The target was a flavodoxin-like domain-containing protein from Candidatus Poseidoniales, and the sequence used may represent a single domain of it.

Target sequence: MIEKENQIGIYYGSQTGNAELLASDAGALATAYGFENKVAGLDEISVEEFSQNKFVIICTSTWGDGEQPDNAQEMYDMISEVSNDALSGTHFAVLGIGDTAFEMFCESAREWDSLLEQKGGLRTFERAECDVDYEDEADEWLVSTLELMKTEQEKED

The site lay across two helical stretches of the target. One, from L21 to Y33, mixed small residues such as A28 and A32 with larger hydrophobic ones and the polar S24, D25 and T31. The other, from D136 to E147, was rich in acidic side chains.

The starting design was a minibinder of 63 residues: QIREIREAVRRAFQQLAEDLLELARRARGNRKMRRAYIRMLRRMARAYAAFLEEIRRAAEENQ

Here is the predicted structure of the unmutated complex.
Amino acid sequence: MIEKENQIGIYYGSQTGNAELLASDAGALATAYGFENKVAGLDEISVEEFSQNKFVIICTSTWGDGEQPDNAQEMYDMISEVSNDALSGTHFAVLGIGDTAFEMFCESAREWDSLLEQKGGLRTFERAECDVDYEDEADEWLVSTLELMKTEQEKED
Amino acid sequence: QIREIREAVRRAFQQLAEDLLELARRARGNRKMRRAYIRMLRRMARAYAAFLEEIRRAAEENQ
Repeated sequence: MIEKENQIGIYYGSQTGNAELLASDAGALATAYGFENKVAGLDEISVEEFSQNKFVIICTSTWGDGEQPDNAQEMYDMISEVSNDALSGTHFAVLGIGDTAFEMFCESAREWDSLLEQKGGLRTFERAECDVDYEDEADEWLVSTLELMKTEQEKED
Repeated sequence: QIREIREAVRRAFQQLAEDLLELARRARGNRKMRRAYIRMLRRMARAYAAFLEEIRRAAEENQ
């Protein structure tokens, strides 16, 4: 069995900074749950670093016509090219924010959620698709997600 | 030492967050109260994240 690092990678794709702020909130909450964690933009890490985590949280906003945020596109393309078992042993959850006025609502989050599962990741919690007034919904989702990830971490003890 | 103090601050934040989470769980029949506890937790998380970023930035400038 390939061991993953017992930590959470909390990675964001953000054009306007809102997903970055949510990722920062996620990191602070993860620390409160006792997780070692790293918050970083998807453009600030390598595929190897992405793939080493036992837990991954993706915070992403939908940009333009459903495109990945500028800081997320290269990593999305690189992860699309890894083997379909590269994320075996990784537990993930995706937090998306967008605007229901647009037809491609939360498309970036949908794409990441699908991609991580395709590469062998195990979904911890259903992805969130938050509208423009997202803070309370995102807070509840983060608490729920981290509780589930903590339960999974404790199975090895 | 500064590293030990930072760790003690982290543990204190974690304990307060755990207490707020417990309060939120106990308030499951009172949506307004539960929401207030979770909003407080979010405000604390944002303040703590800002603190960590300031410390990280200051450490890099001294390198």

All structures here were modeled, and every verdict on binding is a prediction drawn from those models, not a measurement. In each round, a script made one or more substitutions in the best design so far, which we will call the baseline. The first baseline, the starting design, could not be placed on the target with confidence.

## Round 1: Position 10

The first substitution was R to Y at position 10, in the binder's first helix, and the design ranked about the same. Neither version had a reliable placement, so there were no contacts to interpret. The starting design remained the baseline.

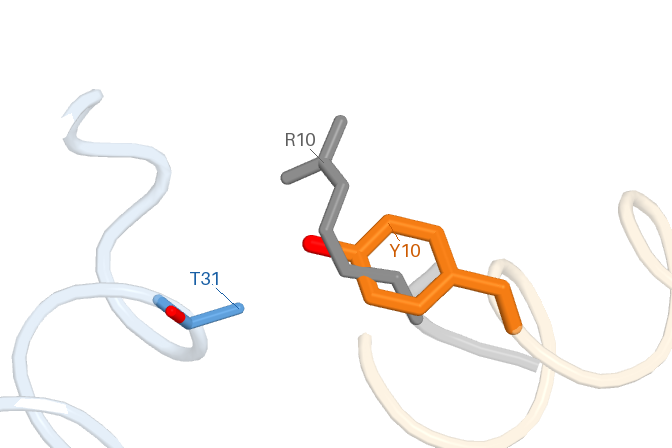
R to Y at binder position 10, with the old side chain in gray, the new one in orange and target T31 in blue. Each close-up shows one of several predicted models, with close polar atoms joined by dashes; some don't hold up in repeat predictions, and the text doesn't count them.

## Round 2: Position 41

With L to N at position 41, in the second helix, the design came out behind in the prediction. Its placement was still uncertain, so contacts could not explain why. Asparagine is more polar than leucine and less suited to a helix, and either property may have mattered. L41 stayed.

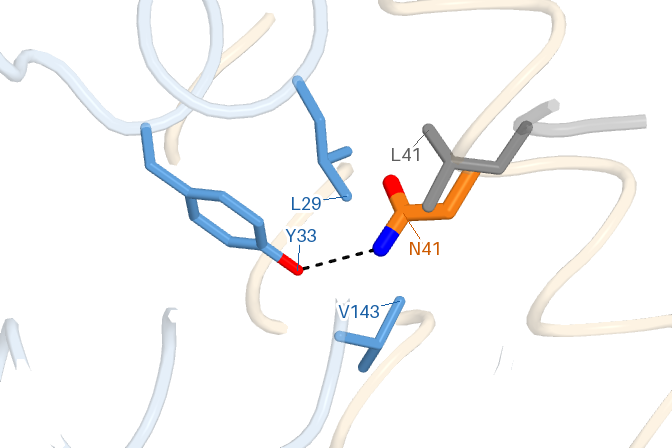
L to N at binder position 41, with target L29, Y33 and V143.

## Round 3: Position 42

One residue along, R to N at position 42 ranked lower than the baseline. Again the model offered no dependable interface. Losing a positive charge could have been costly against so acidic a target, as could destabilizing the helix, but these were only guesses. The substitution was dropped.

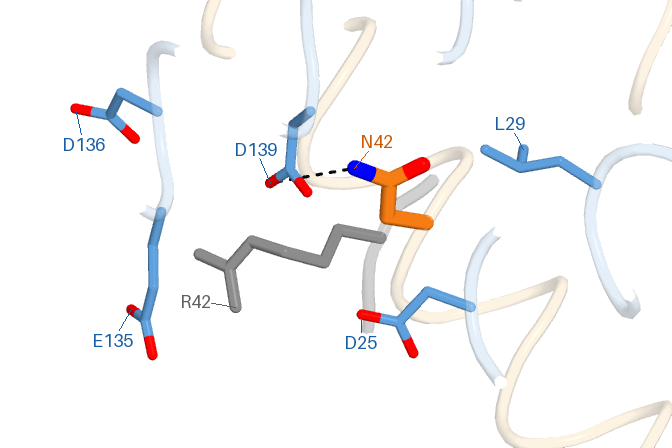
R to N at binder position 42, with target D25, L29, E135, D136 and D139.

## Round 4: Position 46

Next came R to Y at position 46, in the second helix, and this design was expected to be a much stronger binder. For the first time, the model placed the binder with confidence. The tyrosine lay against target S24, D25 and A28 and formed hydrogen bonds with S24 and D25, including the backbone of D25.

Compared with flexible arginine, tyrosine offers a rigid ring that can cover small residues and a hydroxyl that can engage polar ones. That combination plausibly anchored the binder. The Y46 design became the baseline.

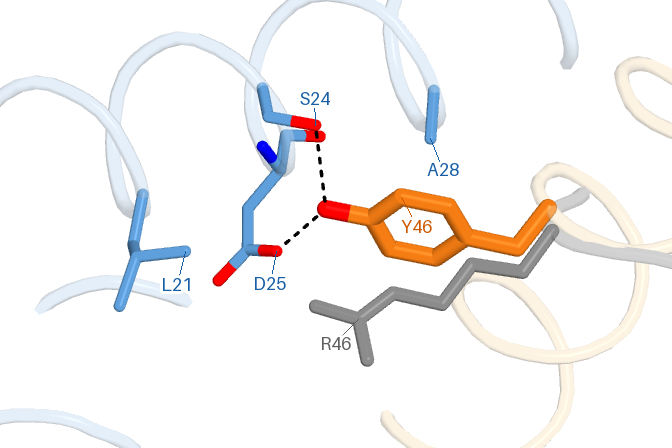
R to Y at binder position 46, with the R46 binder laid onto the Y46 pose beside target L21, S24, D25 and A28.

## Round 5: Positions 21 and 42

This round combined L to I at position 21 with R to K at position 42, and the result was predicted to bind more tightly. In the first helix, binder I21 rested on target Y33, just as the leucine had. In the second, K42 kept the arginine's packing against target D25, L29 and D139 and its salt bridge to D139, but exchanged a bridge to E135 for one to D25.

The shorter lysine may have fitted better between the two aspartates, although neither substitution was tested alone and neither could claim the credit. Both were carried forward.

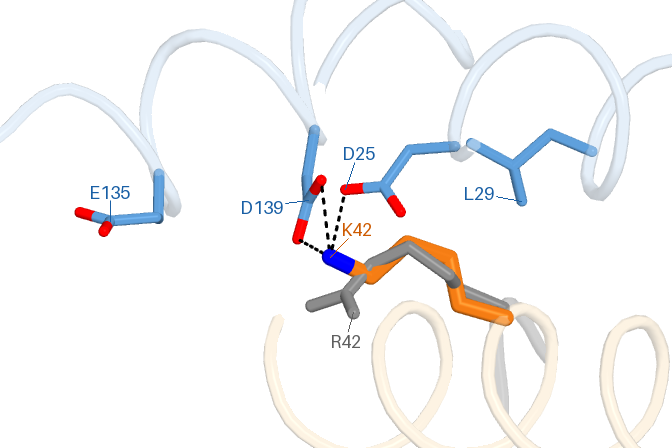
R to K at binder position 42, with target D25, L29, E135 and D139.

## Round 6: Position 17

Changing A to W at position 17, in the first helix, left the prediction essentially level. Alanine had touched target A32, while tryptophan also reached L29 and Y33. Elsewhere, binder Q14 gained a hydrogen bond to the backbone of target A32, and binder R35 moved its salt bridge from target D136 to E140. However, binder F13 and R34 lost their packing on target T31 and E140, respectively. The gains and losses may have canceled out, and the baseline kept A17.

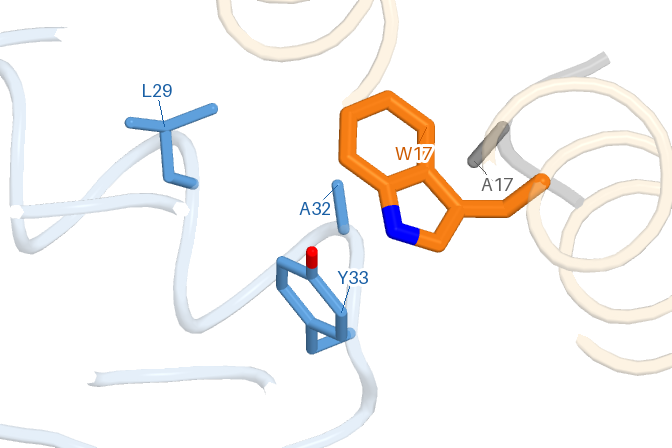
A to W at binder position 17, with target L29, A32 and Y33.

## Round 7: Positions 41 and 45

Together, L to F at position 41 and A to M at position 45 ranked far lower. F41 added target A28 to the leucine's contacts with L29 and A32. M45, a helical turn away, found no lasting partner, whereas alanine had sat against target A28.

The whole binder shifted. Its R31 and R34 picked up contacts with target E140 and S144, respectively, while its F13 left target T31 and A32 and its A17 left A32. The added bulk probably pried the first helix away, though this round could not apportion the blame. Neither substitution was kept.

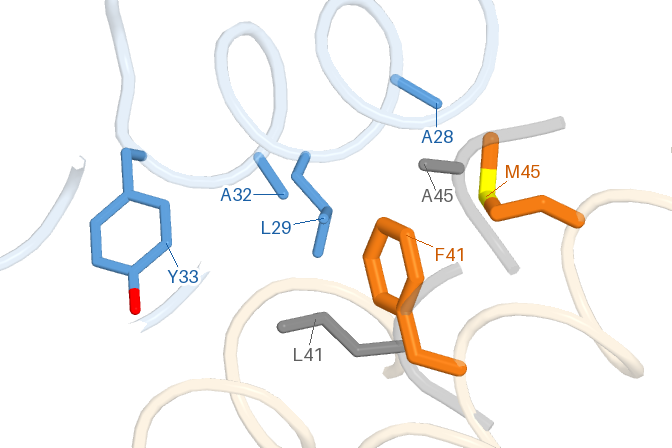
L to F at binder position 41 and A to M at position 45, with target A28, L29, A32 and Y33.

## Round 8: Position 41

On its own, L to F at position 41 was predicted to bind more weakly than the baseline. The ring reached beyond target L29 and A32 to Y33 and V143, and binder R35 and A45 gained contacts too. Yet binder F13 and A17 again lost their hold around target T31 and A32.

So a larger side chain could touch more of the target while apparently unseating its neighbors. Since asparagine had also fallen behind here, a medium-sized hydrophobic residue seemed the best fit, and L41 stayed. The steeper drop in the previous round suggested that M45 had added a cost of its own.

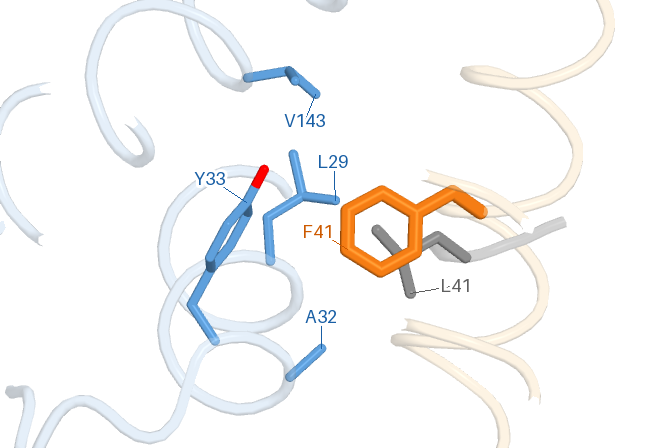
L to F at binder position 41, with target L29, A32, Y33 and V143.

## Round 9: Positions 13 and 38

Pairing F to H at position 13 with I to K at position 38 put the design far behind in the prediction. In the baseline, binder F13 had covered target T31 and A32, and binder I38 had nestled against target D139 and V143. The variant could no longer be placed reliably.

Each helix had traded a hydrophobic contact residue for a more polar one, a likely reason for the loss, but the two effects could not be separated. The baseline was unchanged.

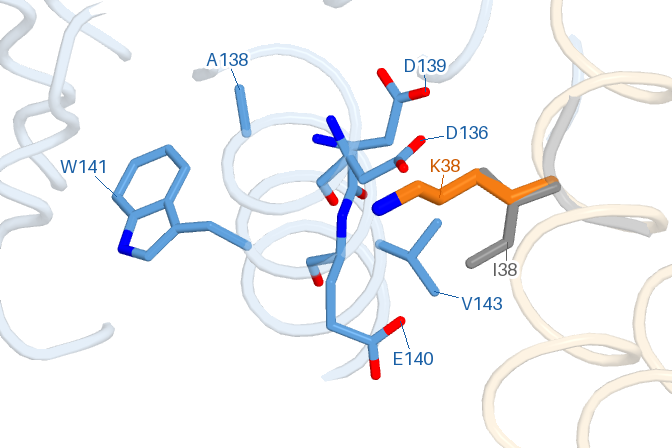
I to K at binder position 38, with the variant laid onto the earlier design's pose near target D136, D139, E140 and V143.

## Round 10: Position 34

R to D at position 34, in the second helix, gave what was expected to be a much weaker binder. The arginine had leaned on target E140 and formed a salt bridge with it, while the aspartate made no persistent contact. Beyond removing that bridge, the substitution put a negative charge near an acidic surface, where repulsion was likely. R34 was retained.

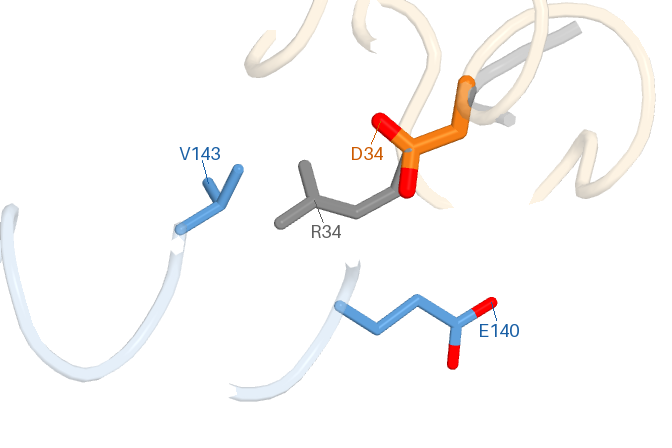
R to D at binder position 34, with target E140 and V143.

## Round 11: Position 25

Back in the first helix, R to M at position 25 ranked lower. Methionine still touched target E147 but, being uncharged, could not reproduce the arginine's salt bridge. A new bridge from binder R35 to target E140 evidently did not compensate. Charge pairing seemed to suit this spot better than packing alone, and the baseline kept R25.

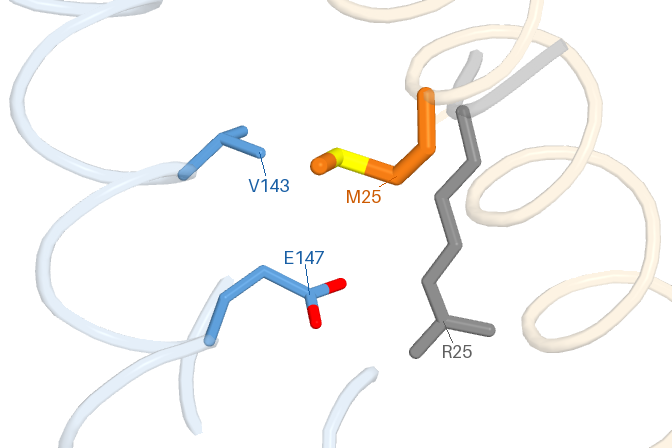
R to M at binder position 25, with target V143 and E147.

## Round 12: Position 53

The prediction hardly moved with E to R at position 53, farther along the second helix. Neither side chain stayed in contact with the target. Extra positive charge apparently did little without an acidic partner, and the substitution was not adopted.

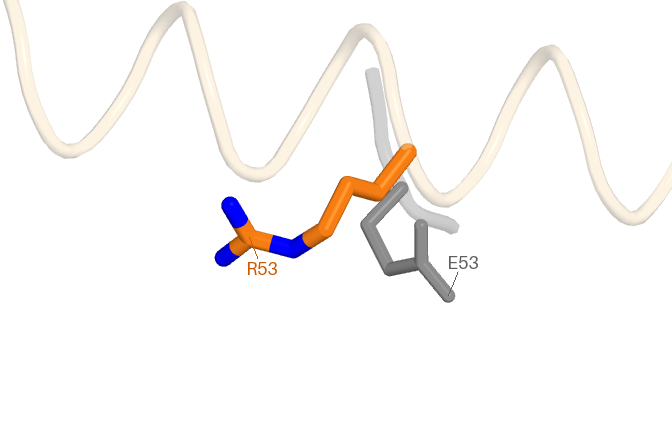
E to R at binder position 53, with no target residue near enough to be drawn.

## Round 13: Position 35

After R to K at position 35, in the second helix, the design ranked about level with the baseline. Lysine preserved both the packing and the salt bridge with target D136, suggesting that either positive side chain could serve. R35 remained.

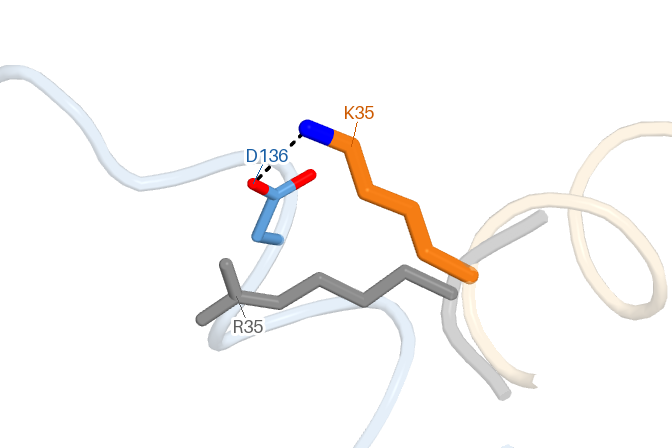
R to K at binder position 35, with target D136.

## Round 14: Positions 45 and 46

A design carrying A to P at position 45 and Y to H at position 46 was predicted to bind more weakly. P45 still met target A28, but H46 held none of the tyrosine's packing or hydrogen bonds. Binder F13 also came off target T31 and A32, and binder R35 lost its packing against target D136.

Histidine may have been too short to replace tyrosine, and proline, which lacks a backbone hydrogen-bond donor, may have distorted the helix. Either could have contributed, and both were discarded.

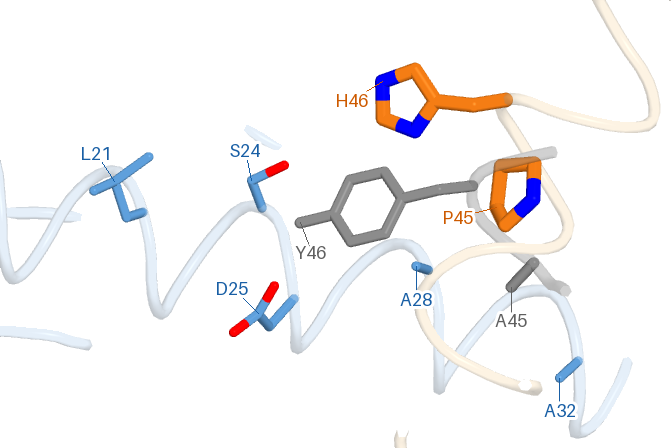
A to P at binder position 45 and Y to H at position 46, with target L21, S24, D25, A28 and A32.

## Round 15: Position 13

F to W at position 13 came out behind in the prediction. Phenylalanine had spanned target T31 and A32, whereas tryptophan, despite its size, touched only A32. The broader ring system perhaps could not lie as neatly along the target helix. F13 stayed in the baseline.

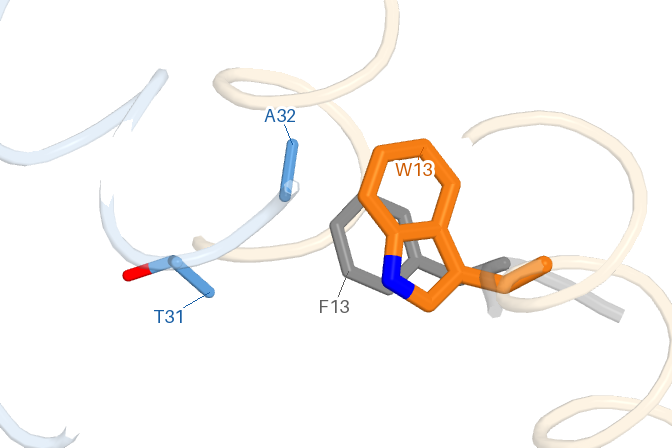
F to W at binder position 13, with target T31 and A32.

## Round 16: Position 49

With A to I at position 49, in the second helix, the design was expected to be a stronger binder. Alanine had made no sustained contact, but isoleucine reached target A28 and T31, plausibly filling unused space a turn beyond binder Y46.

Meanwhile, binder R35 moved its salt bridge from target D136 to E140, and binder R34 let go of E140. That hinted that the penalty for aspartate at position 34 had owed more to its negative charge than to the missing bridge. I49 was carried forward.

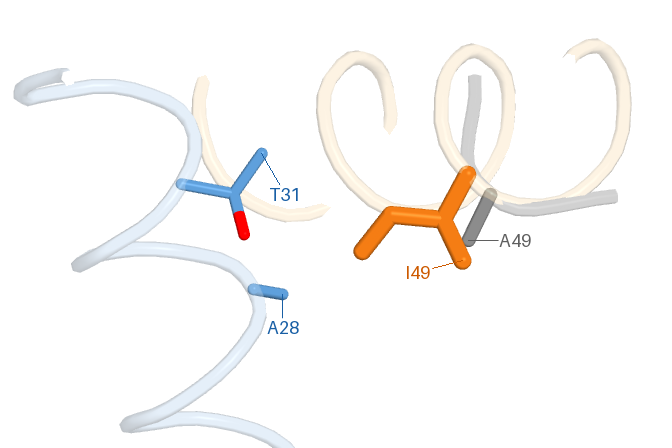
A to I at binder position 49, with target A28 and T31.

## The design and its interface

The best design overall carried I21, K42, Y46 and I49. It ranked far higher than the start and had a confidently modeled interface.

Final sequence: QIREIREAVRRAFQQLAEDLIELARRARGNRKMRRAYIRMLKRMAYAYIAFLEEIRRAAEENQ

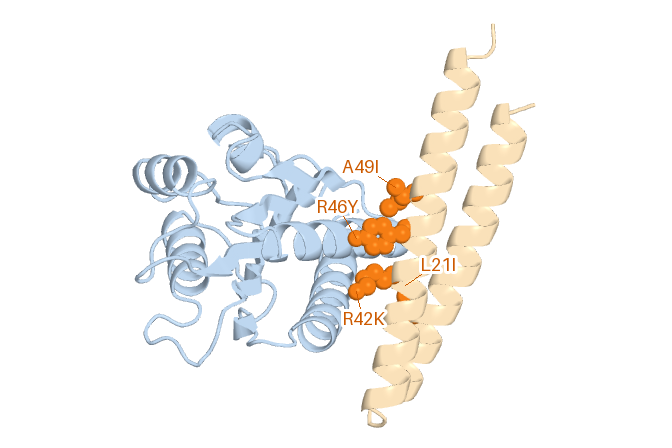
The whole final complex, with the target in pale blue, the binder in pale orange and side chains that differ from the start as orange spheres.

So what did this target want from a binder? The predictions favored tyrosine at binder position 46, packing and hydrogen bonding at target S24 and D25. Beside it, they favored a fitted, largely hydrophobic face over target A28 to Y33, made of binder F13, A17, I21, L41, A45, Y48 and I49, with I38 reaching target V143. Around that face, they favored positive side chains near target acids: binder R25 at E147, R34 and R35 near E140, R39 at D136, and K42 between D25 and D139.

The predictions argued against a negative charge at binder position 34, methionine at 25, asparagine at 41 or 42, and extra bulk at 13, 41 and probably 45. Polar residues at 13 and 38, and proline at 45 with histidine at 46, were disfavored as pairs. Added size was favored at position 49, where a small residue had left nearby target surface untouched.